Tuning a nanobody against a DUF892 family protein

A glutamate on a loop marks this site on a DUF892 family protein from Geobacteraceae; the site's other residues, many of them also acidic, lie on helices. The binder was a 113-residue nanobody. All structures and outcomes here were computed, so they are predictions of binding rather than measurements.

Target sequence: MANKPIAIYLNDHLAGSVTALQILDSLLKRQTGTTLERALAELRSEIADDRRELEILMARLHIPESSTRKTAAWFSEKLYELKAQVDDPSGQLFLLEALDTLSIGIEGKALLWKALDAAAKSVHALQGMEYDYLIQRAAAQRNLVEKMRLRAARSALANGT

Starting nanobody: EVQLVESGGGVVQPGGSLRLSCVASRIIDSLGTMAWYRQTPGNQRDWLATILSSDSKYYADSVKGRFTVSRDNAKNTVYLQMNSLRPEDTALYYCRDKSHDYWGQGTLVTVSS

Predicted starting complex, target first:
């Protein structure tokens, strides 16, 4: 039962959403009082809402969530590496790489919604989700992250500034 | 808990405009994420527009440029301004409180050809 392909797929993405929220929490701590704080807080709220949509779907499908906090191994290692970075006195490399990681996670979420939308043509229990909206929201989230990421890149990667 | 009441539906000619309202009757809560849908007989509900508490707005391609969602938090009300209406916009229109997963009962819009 727990080994059904859909249960594996949804739990993998649920785990990724946990890491995305952890990245955002770390960013918000570092960006308190900056011009990025409001945008990051709104993004965090939207991603938490997306996780809740996935949890509601999983409950409807009778798919249990992982009872332990199992994040995708890659994202968890990346977050640990970012927090351990000591050669970043301005914090701009941390910001850039955290936003890189977040951008990858949001694209993974867009892929999730697109895959579920495709499967909903033959799986009735997947119908009723607003995949068009969720896909558009993921695209808007990625665009916002990209804007912040490129700003961080100009600061973090510039020589002699 | 939350009661959502849509209003503003009616009969309108093609090319006309209507403004739908969705009033939340919850005593103390502010509105969170709110969305508009429509449904024709025999079909699934179609998502039309969403407005976040941050005032960010998202639209389905079929209504982008013609419909505008807005909110008035002081009145616990969300609006859908519908312009350049077409006969295919004829449907029962619903609002939804996505934060609490409540739905309204719907308001009928008829665009006569």
């Amino acid at each position: 039962m727990a080994n059904k392909p859909i249960a594996i797929y949804l739990n993998d993405h649920l785990a990724g959403s946990v890491t995305a929220l952890q990245i955002l929490d770390s960013l918000l701590k570092r960006q308190t009082g900056t011009t990025l704080e409001r945008a990051l807080a709104e993004l965090r709220s939207e991603i938490a809402d997306d996780r809740r949509e996935l949890e509601i779907l999983m409950a409807r499908l009778h798919i249990p969530e992982s009872s332990t906090r199992k994040t995708a191994a890659w994202f968890s290692e990346k977050l640990y590496e970012l927090k351990a970075q000591v050669d970043d006195p301005s914090g701009q490399l941390f910001l850039l790489e955290a936003l890189d990681t977040l951008s990858i996670g949001i694209e993974g979420k867009a892929l999730l919604w697109k895959a579920l939308d495709a499967a909903a043509k033959s799986v009735h229990a997947l119908q009723g989700m607003e995949y068009d909206y969720l896909i558009q929201r993921a695209a808007a989230q990625r665009n916002l992250v990209e804007k912040m990421r490129l700003r961080a890149a100009r600061s973090a990667l510039a020589n002699g500034t | 808990e939350v009661q959502l009441v849509e209003s503003g539906g009616g009969v309108v000619q093609p090319g006309g405009s209507l403004r739908l309202s969705c009033v939340a009757s919850r005593i103390i809560d502010s509105l969170g994420t709110m969305a508009w849908y429509r449904q024709t007989p025999g079909n699934q509900r179609d998502w039309l527009a969403t407005i976040l508490s941050s005032d960010s707005k998202y639209y389905a391609d079929s209504v982008k440029g013609r419909f505008t969602v807005s909110r008035d938090n002081a009145k616990n009300t969300v609006y859908l301004q519908m312009n350049s209406l077409r006969p295919e916009d004829t449907a029962l229109y619903y609002c939804r409180d996505k934060s609490h997963d409540y739905w309204g009962q719907g308001t009928l819009v008829t665009v006569s050809s």

Residues are numbered sequentially along each chain, not by an antibody scheme. The target's loop glutamate, Glu130, formed salt bridges with the nanobody's CDR3 and a hydrogen bond with its framework Tyr37. The nanobody's Trp47 lay against the target's Glu130, Asp132 and Tyr133, while CDR2 covered neighbouring helical surface. Each variant made substitutions in the current lead, initially the starting nanobody, and was compared with it.

Variant 1. T33Y changed a CDR1 threonine that grazed the target's Asp49 and Tyr133. In CDR2, T50S and S54K changed residues resting on the target's Tyr133 and Glu42, respectively. The variant was predicted to bind far worse and was dropped. It had no reliable pose, so its contacts could not be read. Crowding by the larger side chains or lost packing at position 50 could have been responsible.

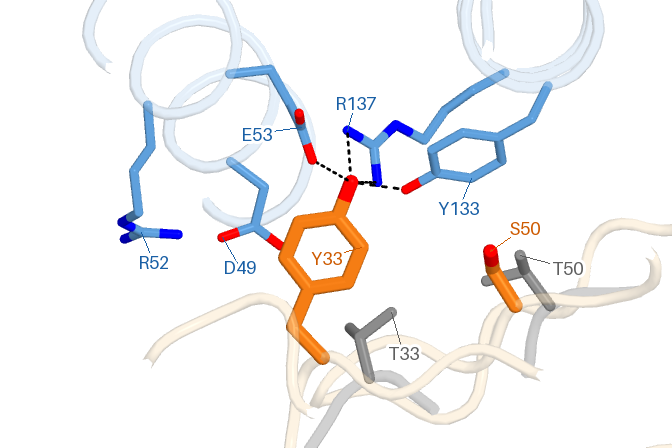
T33Y and T50S near the target's Asp49, Tyr133 and Arg137, with old side chains gray, new ones orange and target residues blue. Only one of the repeated predictions is pictured each time, with dashes for its possible hydrogen bonds; the text counts only contacts that most of the models share.

Variant 2. Y58S alone replaced the CDR2 tyrosine that lay across the target's Tyr133, Gln136, Arg137 and Ala140. Predicted affinity decreased sharply, and the lead stayed. The model could not place this variant with confidence. Serine keeps a hydroxyl but lacks the ring, suggesting that the broad aromatic face was what suited this helix.

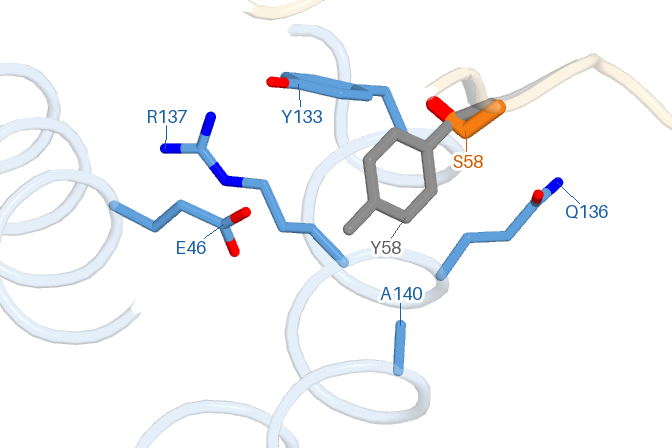
Y58S, overlaid on the earlier pose, with the target's Tyr133, Gln136, Arg137 and Ala140.

Variant 3. L52K replaced a CDR2 leucine touching the target's Glu46, and K98H replaced the CDR3 lysine that formed salt bridges with the target's Glu53 and Glu130. The pair scored far below the lead and was discarded. No dependable pose emerged. Histidine is shorter than lysine and mostly neutral, so it probably could not bridge the glutamates, although L52K may also have contributed.

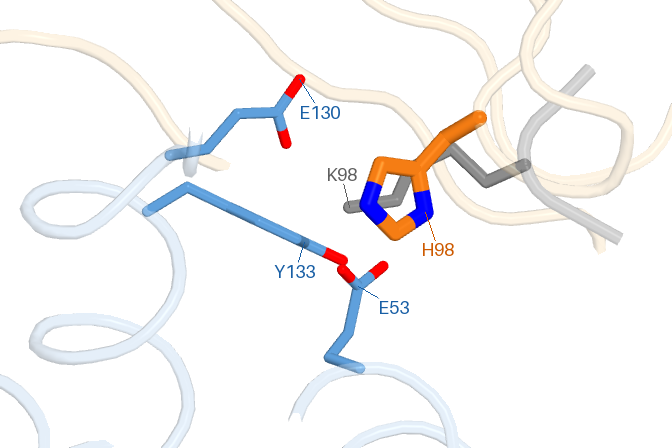
K98H beside the target's Glu53, Glu130 and Tyr133.

Variant 4. S54D put an acid where serine met the target's Glu42, while K98L removed the charge facing the target's Glu53 and Glu130. Together they were predicted to be very harmful, and neither was kept. The binding geometry was uncertain, but both made the nanobody more negative, plausibly a poor match for an acidic surface.

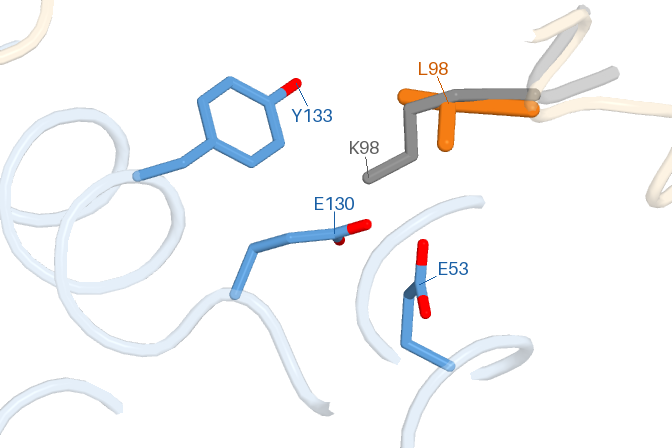
K98L, overlaid on the earlier pose, with the target's Glu53, Glu130 and Tyr133.

Variant 5. Y58D exchanged the ring covering the target's helix from Tyr133 to Ala140 for a carboxylate, and K98L again replaced the lysine between the target's glutamates. This variant fell far below the lead in the predictions and was set aside. It gave no trustworthy pose. Aspartate might in principle pair with the target's Arg137, but losing both the ring and the salt bridges probably outweighed any such benefit.

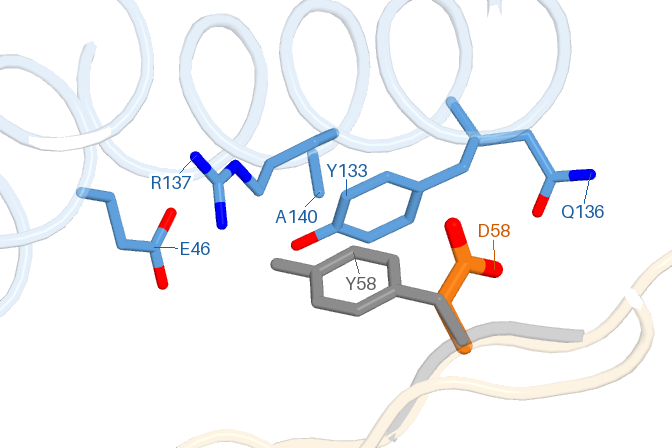
Y58D, overlaid on the earlier pose, with the target's Tyr133, Gln136, Arg137 and Ala140.

Variant 6. D29V altered a CDR1 residue with no steady hold on the target, and Y58F removed the hydroxyl from the ring on the target's helix. The pair was predicted to be harmless but no improvement, so it was not adopted. Val29 made no lasting contact, and Phe58 still met the target's Tyr133, Gln136, Arg137 and Ala140. The hydroxyl appeared dispensable.

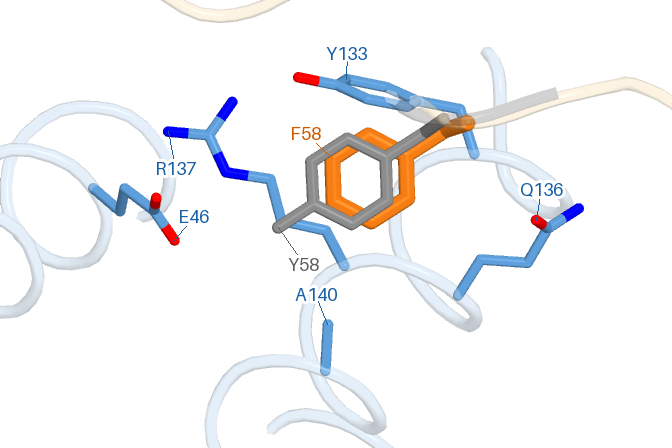
Y58F against the target's Tyr133, Gln136, Arg137 and Ala140.

Variant 7. K98R swapped the lysine bridging the target's Glu53 and Glu130 for another basic residue. Predicted affinity increased, and this variant became the current lead. Arg98 kept both salt bridges. Arginine reaches slightly farther and spreads its charge over a flat group with several hydrogen-bond donors, which probably helped it engage both carboxylates at once.

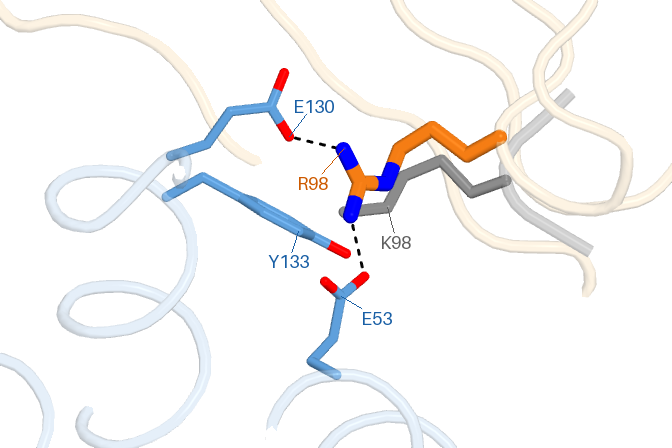
K98R with the target's Glu53, Glu130 and Tyr133.

Variant 8. S56Y enlarged a CDR2 serine that brushed the target's Glu46, and R96Y replaced the CDR3 arginine paired with the target's Glu130. The result was predicted to bind much worse and was not kept. Its placement was unresolved. Tyrosine cannot form a salt bridge, making position 96 a likely cause, though added bulk at 56 could also have interfered.

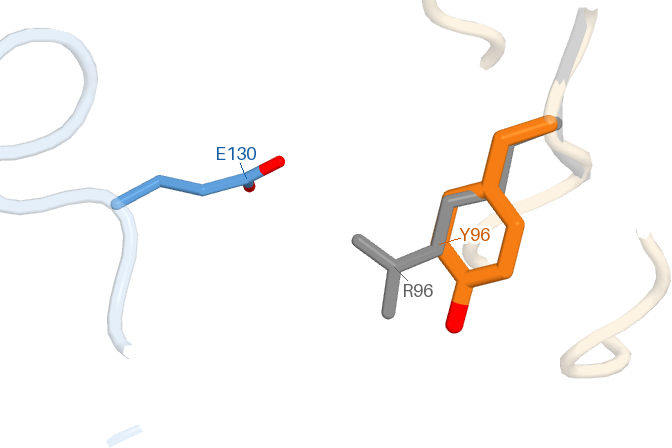
R96Y, overlaid on the earlier pose, with the target's Glu130.

Variant 9. L52I reshaped the side chain against the target's Glu46. Y59A truncated a CDR2 tyrosine whose backbone hydrogen-bonded to the target's Gln136. The variant scored below the current lead, which was retained. No pose was convincing. Alanine can make the same backbone bond, so the cost may have come from weaker support for CDR2 or from isoleucine's different branching.

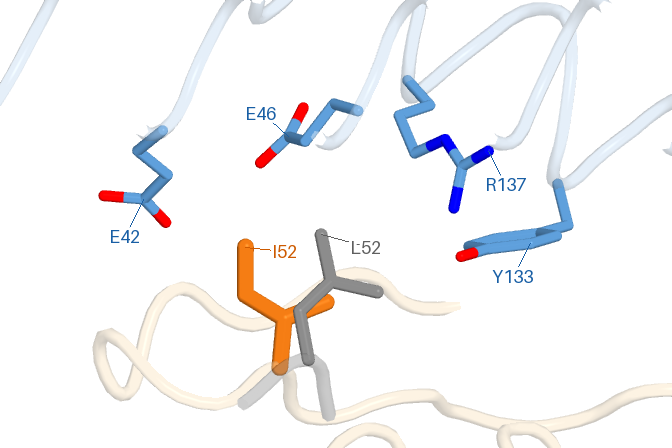
L52I near the target's Glu42, Glu46, Tyr133 and Arg137.

Variant 10. S53P in CDR2 and S99T in CDR3 replaced serines that had no consistent contact with the target. The pair was predicted to be helpful and was carried forward. Neither new residue formed a steady contact, so the interface did not explain the gain. Proline restricts the backbone and might have steadied CDR2, but neither substitution was tested alone.

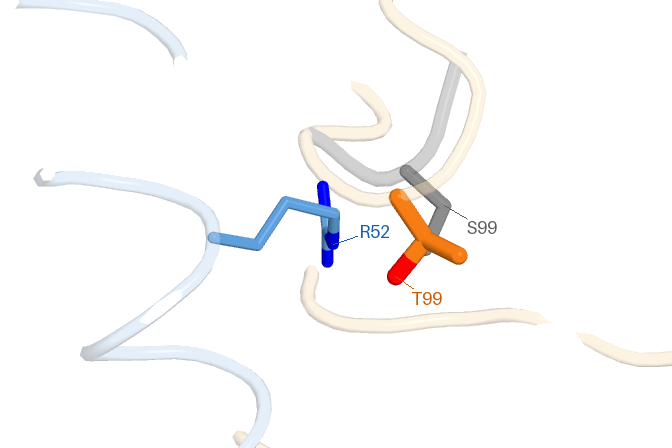
S99T with the target's Arg52.

Variant 11. Y58I replaced the ring spanning the target's Tyr133, Gln136, Arg137 and Ala140, and Y59L changed its neighbour, whose backbone bonded to that Gln136. A large decrease in predicted affinity followed, and the variant was dropped. The model found no secure arrangement. Isoleucine is hydrophobic but not flat, so the result fitted a need for a ring at 58, with Y59L as a possible second cause.

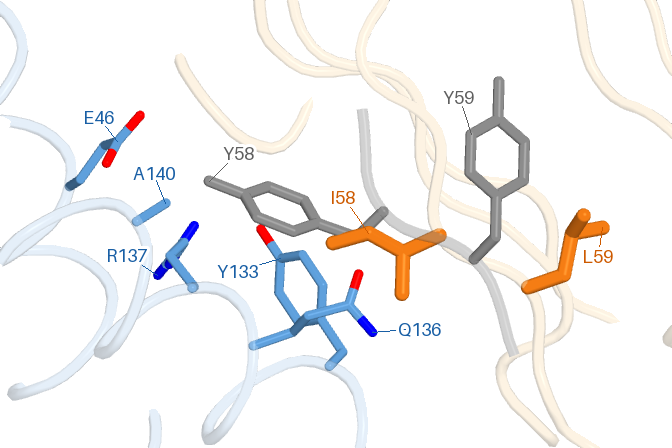
Y58I and Y59L by the target's Tyr133, Gln136, Arg137 and Ala140.

Variant 12. S56K lengthened a serine that by then had no steady target contact, and Y59W enlarged the residue bonded through its backbone to the target's Gln136. The combination scored far below the current lead and was abandoned. Without a credible pose the cause remained unclear, but adding positive charge near an acidic surface was evidently no guarantee of a gain.

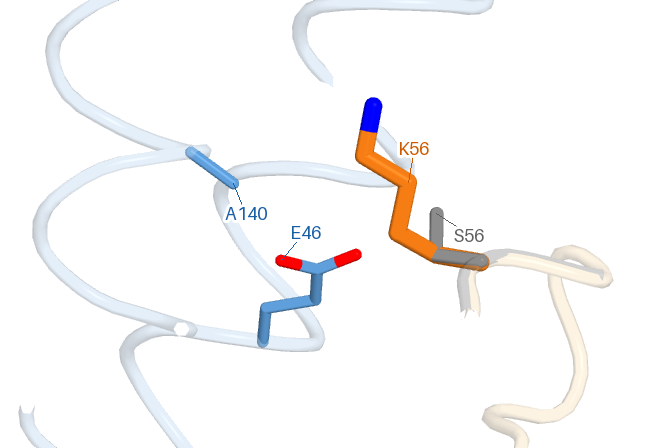
S56K, overlaid on the earlier pose, with the target's Glu46 and Ala140.

Variant 13. D29V, away from the interface, and Y58F, on the target's helix, returned alongside T50I, which changed the threonine against the target's Tyr133. This variant was predicted to bind better and took over as lead. Ile50 touched that tyrosine, Phe58 preserved the ring's contacts, and Val29 remained uninvolved. Since the other substitutions had been neutral together in an earlier lead, T50I was the likeliest contributor, perhaps by offering the target's ring more nonpolar surface.

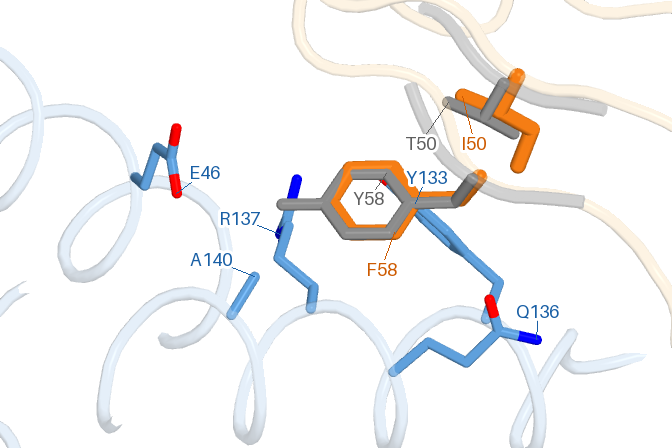
Y58F and T50I with the target's Tyr133, Gln136, Arg137 and Ala140.

Variant 14. G32V in CDR1 and D55G in CDR2 changed positions lacking any persistent target contact. The variant scored above the current lead and replaced it. Neither new residue engaged the target steadily, but the nanobody's Ser54 regained a contact with the target's Glu42 that had lapsed since the start. Glycine may have let CDR2 settle closer, or losing aspartate may have eased repulsion; Val32's share was unknown.

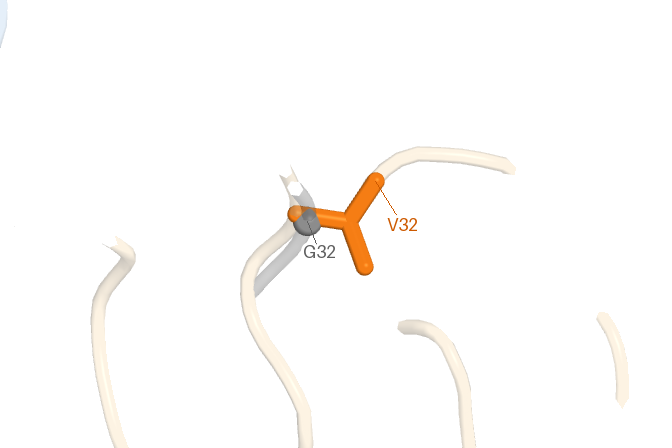
G32V, with no target residue close enough to be drawn.

Variant 15. I50S shrank the side chain on the target's Tyr133, and S54P replaced the serine against the target's Glu42. These substitutions were predicted to be strongly harmful and were rejected. The pose was indeterminate. Serine at 50 probably gave up nonpolar packing, while a second proline directly after the nanobody's Pro53 may have distorted the loop.

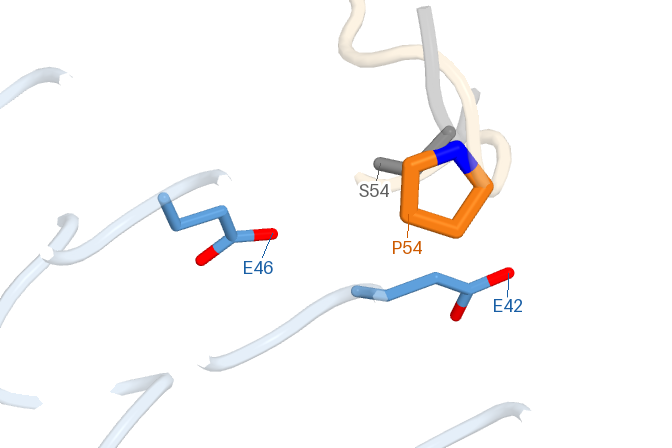
S54P near the target's Glu42 and Glu46.

Variant 16. I50V shortened the residue on the target's Tyr133, and S56I enlarged a serine skimming the target's Glu46. R98L removed the arginine that bridged the target's Glu53 and Glu130 and by then also leaned on Tyr133. Predicted affinity decreased steeply, leaving the lead unchanged. No reliable complex was modelled. Lost salt bridges were the likeliest explanation: every variant lacking a basic residue at 98 fared badly, although each carried other substitutions too.

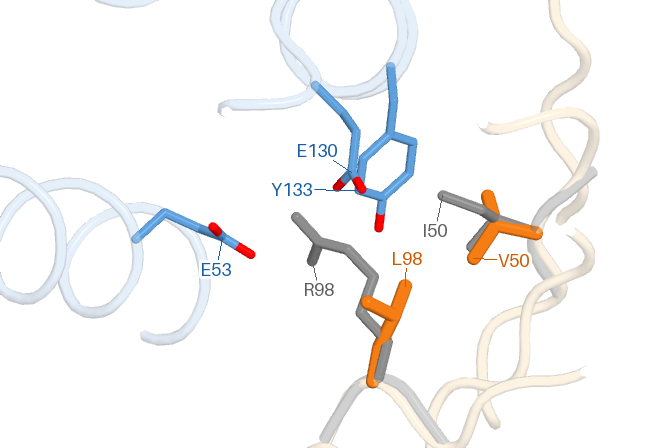
R98L and I50V, overlaid on the earlier pose, with the target's Glu53, Glu130 and Tyr133.

Variant 17. S54G removed the side chain touching the target's Glu42, and Y59W again changed the residue whose backbone bonded to the target's Gln136. The variant was predicted to bind worse and was not retained. Trp59 kept the backbone hydrogen bond, but Gly54 made no steady contact. That loss may explain the decrease, though a cost from tryptophan could not be excluded.

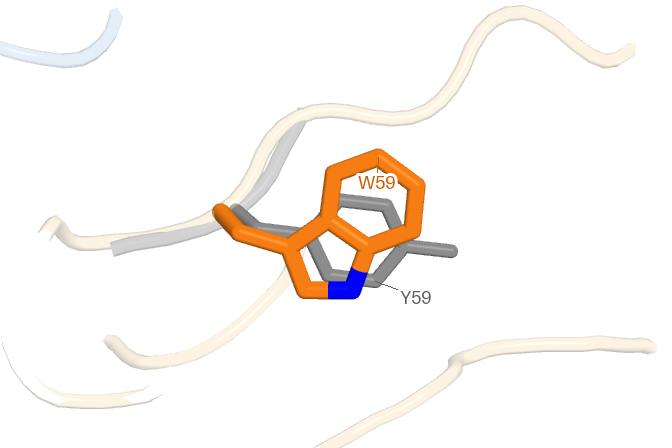
Y59W, with no target residue near enough to be shown.

The best design overall was variant 14, carrying D29V, G32V, T50I, S53P, D55G, Y58F, K98R and S99T. It was predicted to bind far better than the starting nanobody, with moderate confidence in its modelled interface.

Final nanobody: EVQLVESGGGVVQPGGSLRLSCVASRIIVSLVTMAWYRQTPGNQRDWLAIILPSGSKFYADSVKGRFTVSRDNAKNTVYLQMNSLRPEDTALYYCRDRTHDYWGQGTLVTVSS

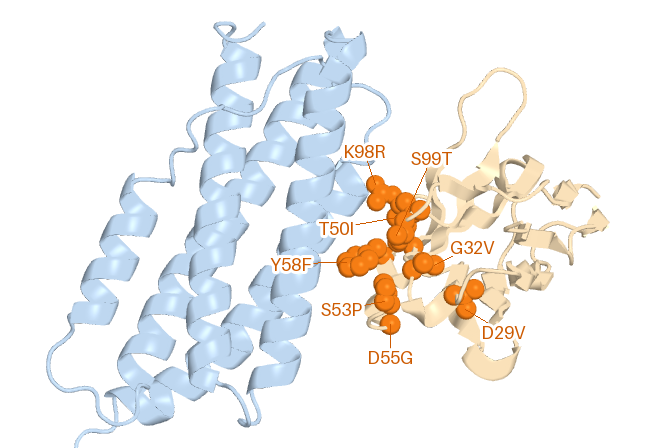
The final complex, with the target pale blue, the nanobody pale orange and side chains differing from the start as orange spheres.

The predictions favored a binder with positive charge at the target's Glu130 and Glu53: arginine at 96 and, in preference to lysine, at 98, with the binder's Tyr37 and Trp47 also meeting Glu130. On the target's helix from Tyr133 to Ala140, they favored an aromatic ring at binder position 58, either tyrosine or phenylalanine, and probably isoleucine at 50. The binder's Leu52 and Ser54 covered the target's Glu46 and Glu42, and its Tyr59 supplied a backbone bond to Gln136. No variant altering these residues or the binder's Ser56 improved, though none isolated them. The binder's Asp61 remained close to the target's like-charged Asp132, an untested possible weakness. Above all, the predictions argued against removing the ring at 58 or the positive charges at 96 and 98.